# An antibody Fv against a DUF4326 domain

An arginine on a surface loop was the most distinctive residue of this site, touched by both chains of the starting antibody. Beside it lay a patch of proline, aromatic and aliphatic side chains with a charged rim. The target was a DUF4326 domain-containing protein from Pseudomonadota.

Target sequence: MPVRVQLRRSRGWRMPPDTVKVDRSTRWGNPFPAASAAARAEAVARFRAFVAAPGQADLREAIRRELRGRNLACWCPLDGPCHADELLRIANA

Starting Fv: VH: QVQLVQSGAEVKKPGASVKVSCKAFGYTFTNYPIHWVRQAPGQGLEWVGWIIPGFDNTRYAQKFQGRVTMTRDTSISTAYMELSRLRSDDTAVYYCARTSSSYFDLDLAYWGQGTMVTVSS VL: DIQMTQSPSSVSASVGDRVTIACQASQSIYDELNWYQQRPGKAPQLLIYKASTLQSGVPSRFSGSGSGTDFTLTINSLQPEDFATYYCQQGESMDLTFGGGTKLEIK

This is the structural model for those sequences.
């Protein structure tokens, strides 16, 4: 089952195999910024609404085609909200 | 047919602002980002930023941060790019463009005809 | 930002020639490389996306190859209408960047 991975800057940390970066530096990034950890839940909720919108079928198909079966890496703490959870859900449904 | 039609050429003095429009036809305007790309005379292409019209959300290239504002009017399917505190090196053709399919795809398949902005004293 | 380096900056060739244009990314962009043609006085037109997929309506004499950091656009049997400037562009980062362009001049 593909999982969310937290990116680290520590020496010796390496990205697991079959993992795609989905942070804001990549095309998979959440377009809705969060200025703080407290704002991240709202930004993720906006992302969920964005990808679920009726006119975004092509967007959901791109997620399924390219991200299915892949772990998704972002800077977000694993115990908090992240748009990567929405990407995982859509890609592997 | 997807079509992007831009406003006409502009001549401005240094220090002024310019607002270029991009009217979308042939698709649901709110579903796709609009990108802005400029090209100085005889030079290459330079990405300025994008707007997601349905969510009024923007991203700007660092070079333009603080001088560019991208907006839209969804009632007339029109995106706008405003550049302030113009300098002579802002003289360029400004294009709007749309991706082939989704927000995640960054291949610019549809382009407006371009708007020449000339900044001279 | 991901820097895109194009070479050569210009090339002269004859009708019927095979021309190759190179593009190098400063870091891996996987297959997220797009090619554009810009004829004088016109907007750019998408030729190739995902490194090697031809956009609808693009003649089969155009082809793209590469992955990672090194990419090539090839024009087989050059035609007079291929006189244009060609740009590569990476689509891996949200901060889109273009190569400096290659001007193709017909002898």
């Amino acid at each position: 089952m593909p999982v969310r991975v937290q990116l680290r800057r520590s020496r010796g940390w390496r990205m697991p195999p079959d993992t795609v970066k989905v942070d804001r530096s990549t095309r998979w990034g959440n377009p809705f910024p969060a200025a703080s950890a407290a704002a991240r839940a709202e930004a993720v909720a906006r992302f969920r609404a964005f990808v679920a919108a009726p006119g975004q079928a092509d967007l959901r198909e791109a997620i399924r085609r390219e991200l299915r079966g892949r772990n998704l890496a972002c800077w977000c703490p694993l115990d908090g909200p992240c748009h990567a959870d929405e990407l995982l859900r859509i890609a592997n449904a | 047919q997807v079509q992007l039609v831009q406003s006409g050429a502009e001549v401005k003095k240094p220090g002024a602002s310019v607002k270029v429009s991009c009217k979308a036809f042939g698709y649901t305007f709110t579903n796709y980002p609009i990108h802005w790309v400029r090209q100085a005379p005889g030079q290459g292409l330079e990405w300025v930023g994008w707007i997601i019209p349905g969510f009024d959300n923007t991203r700007y290239a660092q070079k333009f941060q603080g001088r560019v504002t991208m907006t839209r009017d969804t009632s007339i399917s029109t995106a706008y790019m405003e550049l302030s505190r113009l300098r002579s090196d802002d003289t360029a053709v400004y294009y709007c463009a749309r991706t082939s399919s989704s927000y995640f795809d960054l291949d610019l398949a549809y382009w407006g005809q371009g708007t020449m902005v000339t900044v001279s004293s | 930002d991901i820097q895109m380096t194009q070479s050569p900056s210009s090339v002269s060739a004859s009708v019927g020639d095979r021309v190759t244009i190179a593009c190098q990314a400063s870091q891996s962009i996987y297959d997220e490389l797009n090619w554009y043609q810009q004829r004088p006085g016109k907007a750019p037109q998408l030729l190739i996306y995902k490194a090697s997929t031809l956009q609808s309506g693009v003649p089969s004499r155009f082809s793209g190859s590469g992955s990672g950091t090194d990419f090539t656009l090839t024009i087989n049997s050059l035609q007079p209408e291929d006189f244009a400037t060609y740009y590569c562009q990476q689509g891996e980062s949200m901060d889109l960047t273009f190569g400096g362009g290659t001007k193709l001049e017909i002898k």

All structures and binding effects described here came from computation, with none measured. The prefixes H: and L: mark the binder's heavy and light chains, while target residues, such as that arginine, Arg27, have none. Numbering runs sequentially along each chain and follows no antibody scheme. Each round made a replacement in the incumbent, the best design so far.

## CDR-H3 and CDR-L1

In round 1, H:Y103F in CDR-H3 was predicted to be beneficial and gave a new incumbent. The tyrosine had rested on Pro31 and Phe50 and hydrogen-bonded to the Gly29 backbone. Phenylalanine kept the ring contacts without that bond, while L:Met94 settled against Gly29 and L:Ser93 lost its bond to Ser25. The spot apparently suited a wholly nonpolar ring.

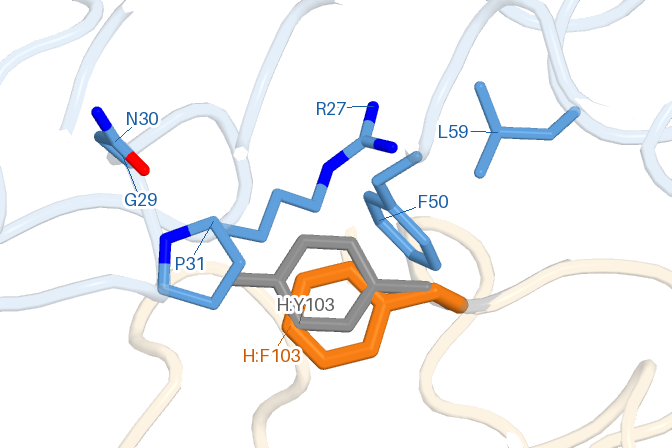
H:Y103F near Gly29, Pro31 and Phe50, with the old side chain gray, the new one orange and target residues blue. Each close-up shows one of several predicted models, with close polar atoms joined by dashes; the discussion ignores those that don't recur across predictions.

Round 2 tried H:S102F next door, a large predicted loss. Serine had fitted against Asp58 and Leu59, whereas phenylalanine could not be placed reliably. There may be too little room for a ring beside this helix.

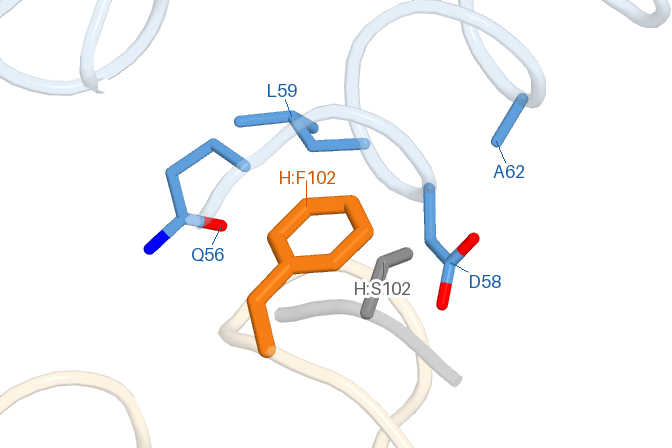
H:S102F beside Gln56, Asp58, Leu59 and Ala62.

L:E32Q, in CDR-L1, ranked better in round 3 and was carried forward. Glutamate had formed a salt bridge with Arg27 but also sat near the negative Glu66. Glutamine still lay against Arg27, so relief from repulsion probably outweighed the lost bridge.

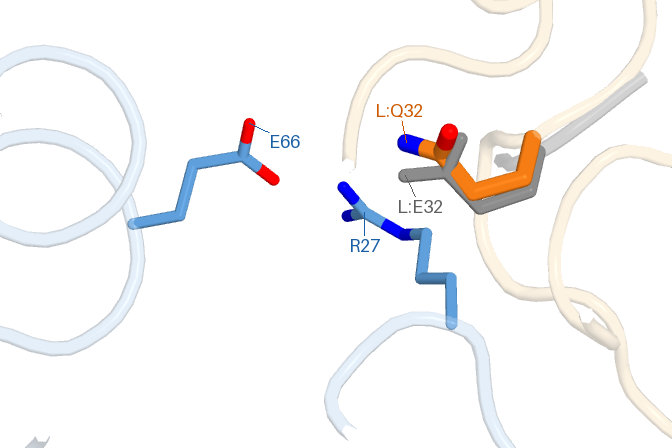
L:E32Q with Arg27 and Glu66.

With H:F103W in round 4, predicted binding was far weaker. Tryptophan kept the contacts with Pro31 and Phe50 and reached Leu59, which H:Ser102 no longer touched. The larger ring may have crowded its own loop.

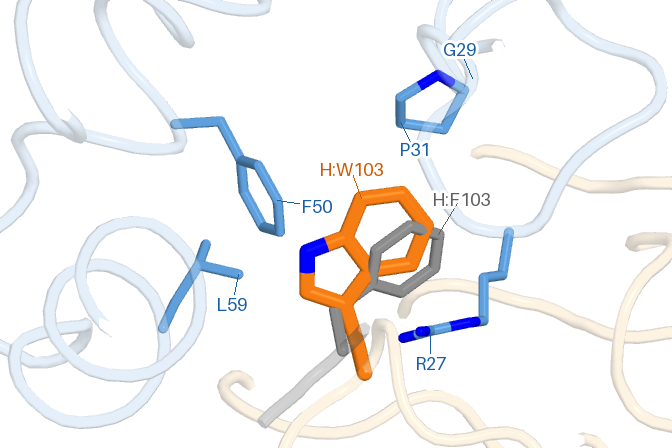
H:F103W among Pro31, Phe50 and Leu59.

## CDR-H2 and the charged rim

Round 5 made H:W50P in CDR-H2, which ranked far worse. Tryptophan had covered Pro31, but proline made no lasting contact with the target. H:Ile52 also left Pro31, and H:Asn31 in CDR-H1 left Gly55 and Gln56, suggesting that the large ring helped to seat the heavy chain.

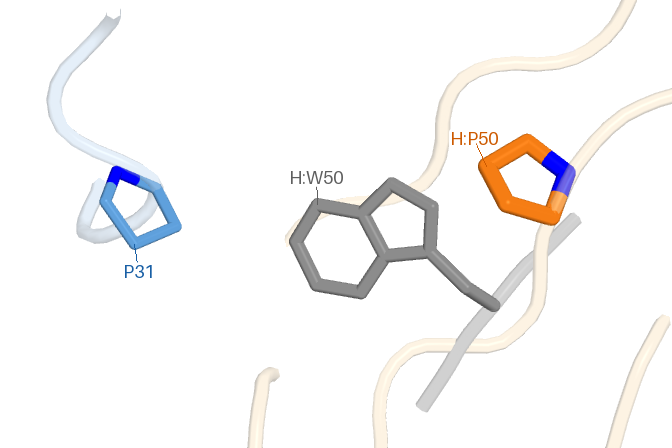
H:W50P next to Pro31.

H:R59K, further along CDR-H2, was predicted to be neutral in round 6, and the incumbent stayed. Arginine had stood near the similarly charged Arg24, which lysine only grazed. Elsewhere, H:Asp105 gained a salt bridge with Arg65 and L:Met94 left Gly29, changes that may have offset each other.

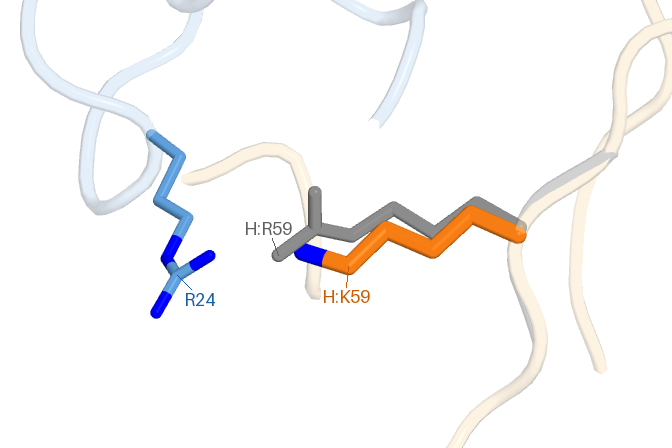
H:R59K next to Arg24.

In round 7, L:G91D in CDR-L3 was predicted to be strongly deleterious. Neither residue made more than glancing contact with Arg27. Around them, H:Leu106 lost its hold on Arg27 and L:Lys50 came near that positive charge, although H:Asp105 gained salt bridges with Arg27 and Arg65. These mixed changes leave the cause unclear, but a charged side chain may not fit where glycine did.

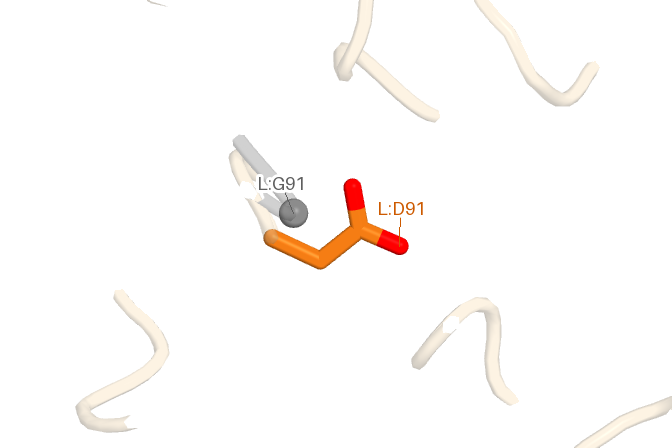
L:G91D, with no target residue near enough to be drawn.

Round 8 brought H:N57F in CDR-H2 and a predicted loss. Asparagine had touched Phe32, while phenylalanine spread across Pro31, Phe32 and Pro33. The wider contact does not explain the result, though the ring may have been too bulky to sit comfortably.

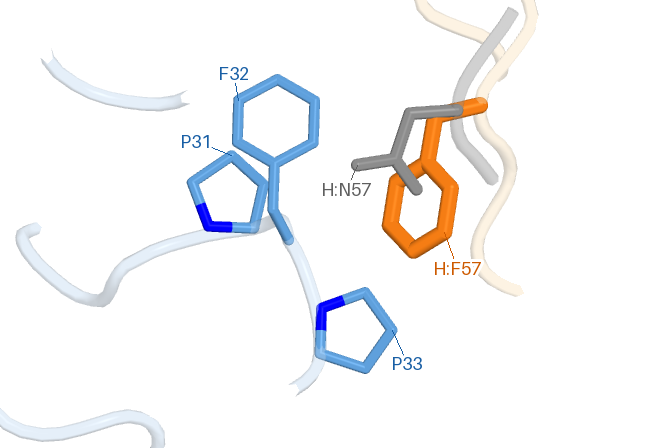
H:N57F beside Pro31, Phe32 and Pro33.

H:D105H in CDR-H3 ranked about level with the incumbent in round 9 and was not kept. Histidine replaced the aspartate's unfavorable approach to Glu66 with a hydrogen bond. However, L:Lys50 lost its salt bridge to the same glutamate, which plausibly cancelled the benefit.

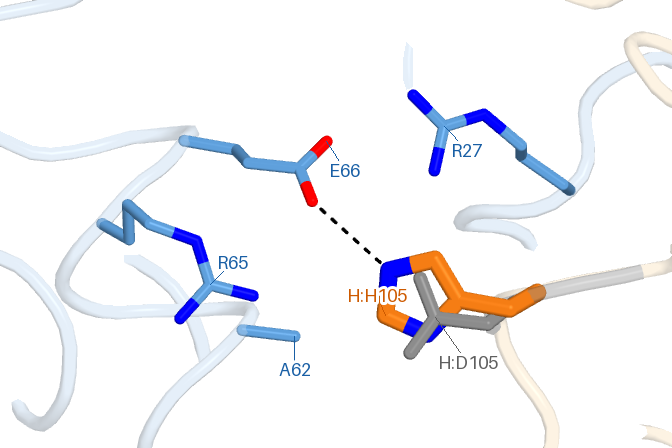
H:D105H with Arg27, Arg65 and Glu66.

In round 10, H:W50I was predicted to weaken binding greatly. Isoleucine found no stable contact in place of the one with Pro31, and H:Ile52 and H:Asn31 lost the same partners as with proline. Hydrophobic character without the reach of tryptophan seemed insufficient.

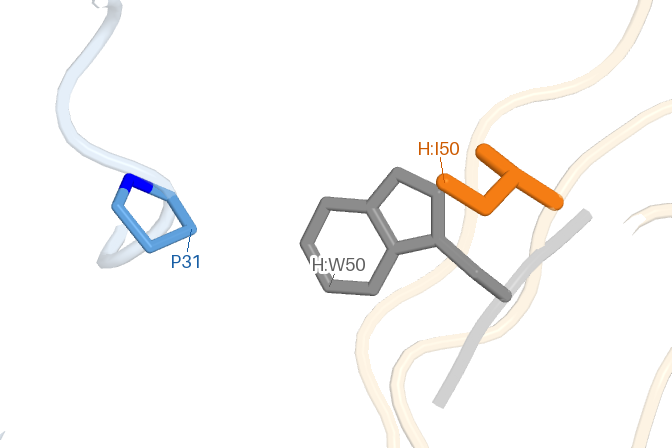
H:W50I next to Pro31.

Round 11 tested L:Q32D, which ranked worse. Where glutamine had simply leaned on Arg27, aspartate made a salt bridge, but it also returned a negative charge to the neighborhood of Glu66. As with glutamate, L:Lys50 lay close to Arg27. Both acids thus trailed the amide, probably because their bridge came with repulsions.

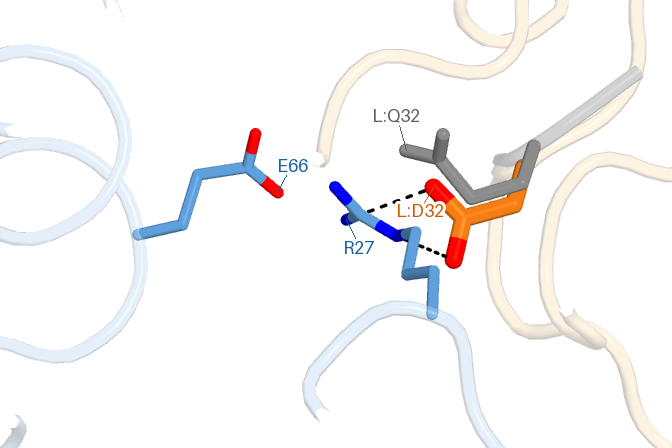
L:Q32D with Arg27 and Glu66.

The charge reversal H:R59E gave a large predicted loss in round 12. It turned the like-charge pairing with Arg24 into a salt bridge, while H:Ser102 slipped off Asp58. The contacts do not account for so large a loss, a reminder that an attractive pair need not improve the whole complex.

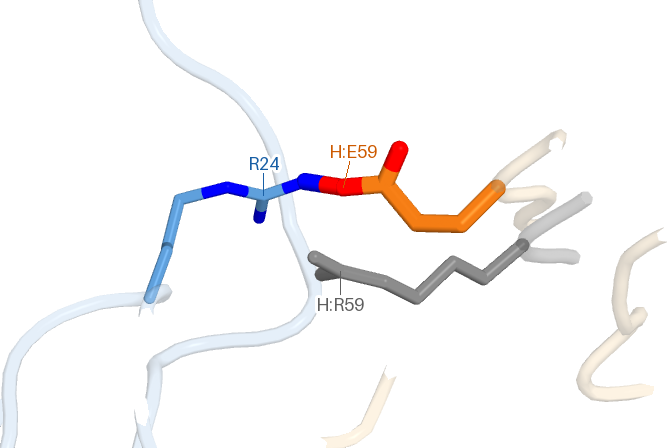
H:R59E next to Arg24.

## The aromatic tip of CDR-H3

In round 13, the reversion H:F103Y was predicted to be deleterious. The ring stayed on Pro31 and Phe50, and the hydrogen bond to Gly29 returned, but L:Met94 lost its contact with that glycine. This mirrored round 1 and suggested that the hydroxyl and the methionine competed for the same place.

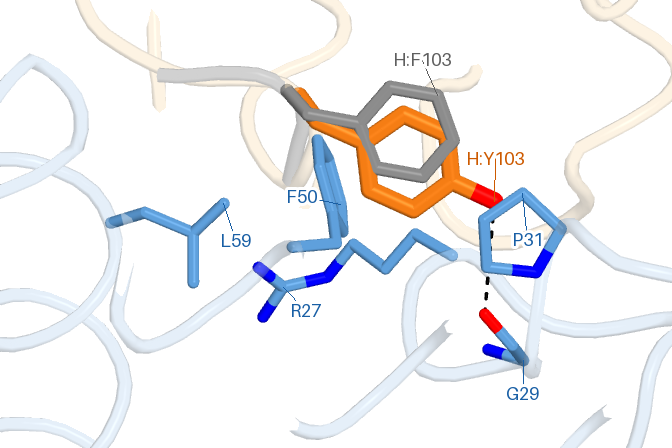
H:F103Y near Gly29, Pro31 and Phe50.

Predicted binding was far weaker with H:F104G in round 14. Phenylalanine had nestled among Arg27, Trp28, Phe47, Leu59 and Ile63, whereas glycine kept only the backbone hydrogen bond to Arg27. Neighboring loop residues picked up contacts, but these apparently could not make up for an emptied hydrophobic pocket.

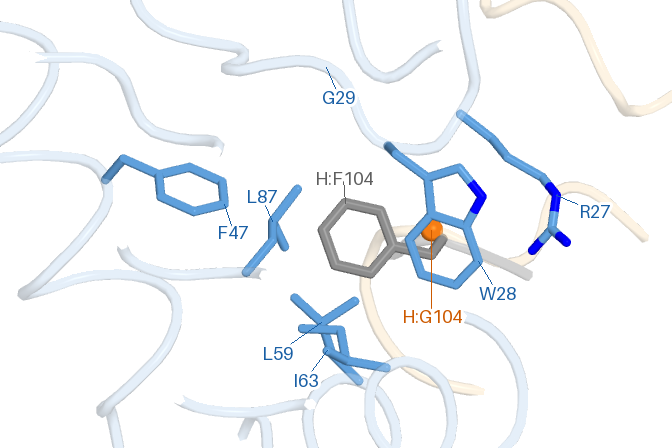
H:F104G among Arg27, Trp28, Phe47, Leu59 and Ile63.

## CDR-H2 over Pro31 and Phe32

Round 15 tried H:N57V, a predicted gain that became the incumbent. Valine touched Phe32 just as asparagine had, and L:Met94 lost its contact with Arg27. Taken with round 8, this suggested that the position preferred a nonpolar side chain, provided it was compact.

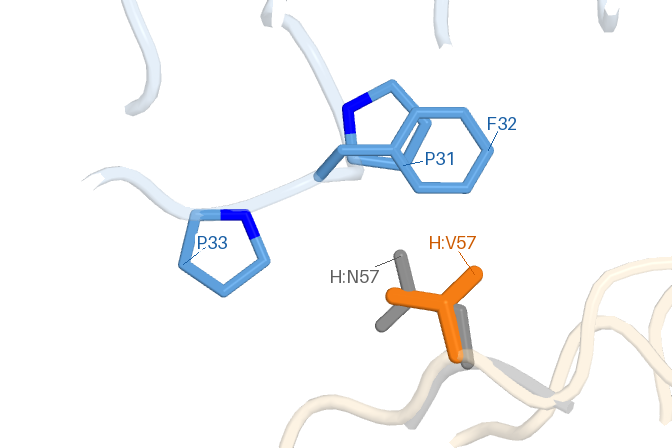
H:N57V beside Pro31, Phe32 and Pro33.

H:I52L left predicted binding about unchanged in round 16 and was not adopted. Isoleucine had contacted Pro31 and Phe50, while leucine retained only Phe50. Shifts elsewhere, including a new hydrogen bond from H:Arg59 to the Arg24 backbone, may have compensated.

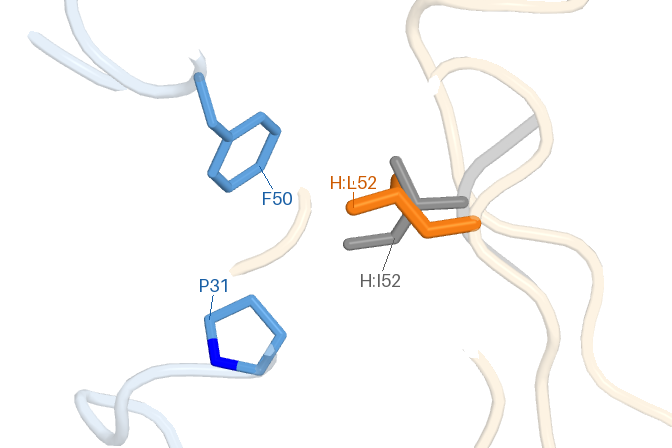
H:I52L with Pro31 and Phe50.

In round 17, H:W50V ranked far worse. Valine failed to keep the contact with Pro31, H:Asn31 again left Gly55 and Gln56, and H:Ile52 came off Phe50. Like proline and isoleucine, it seemed too small to support the surrounding interface.

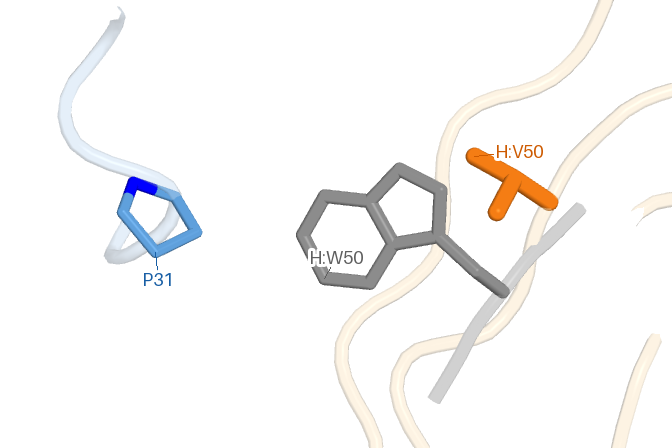
H:W50V next to Pro31.

## The whole interface

The best design was the incumbent from round 15, carrying H:N57V + H:Y103F + L:E32Q. It ranked far better than the start, and its interface was predicted with confidence.

Final Fv: VH: QVQLVQSGAEVKKPGASVKVSCKAFGYTFTNYPIHWVRQAPGQGLEWVGWIIPGFDVTRYAQKFQGRVTMTRDTSISTAYMELSRLRSDDTAVYYCARTSSSFFDLDLAYWGQGTMVTVSS VL: DIQMTQSPSSVSASVGDRVTIACQASQSIYDQLNWYQQRPGKAPQLLIYKASTLQSGVPSRFSGSGSGTDFTLTINSLQPEDFATYYCQQGESMDLTFGGGTKLEIK

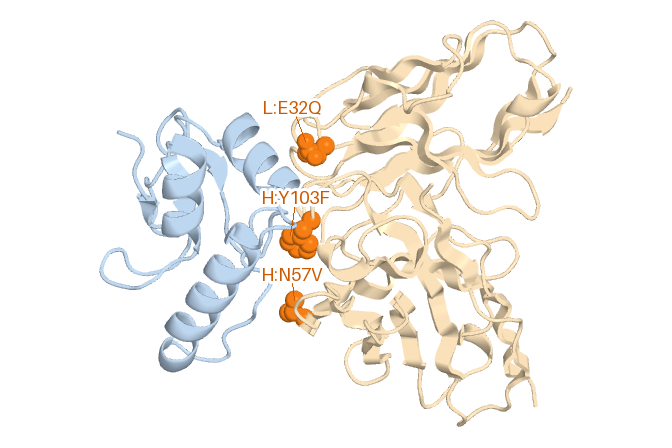
The final complex, with the target pale blue, the binder pale orange and the side chains that differ from the start as orange spheres.

The predictions favored an interface carried by aromatic side chains: H:Trp50 on Pro31, H:Phe103 on Pro31 and Phe50, and H:Phe104 in the pocket lined by Trp28, Phe47, Leu59 and Ile63. Fit appeared to matter as much as chemistry. Phenylalanine outranked tyrosine and tryptophan at H:103, compact valine was preferred at H:57, and either isoleucine or leucine served at H:52.

At the rim, they favored neutral glutamine at L:32, near both Arg27 and Glu66, and arginine or lysine at H:59, while H:105 tolerated aspartate or histidine. They argued against shrinking H:Trp50 or H:Phe104, placing a bulky ring at H:57 or H:102, and putting an acid at L:32, L:91 or H:59, even where a new salt bridge resulted.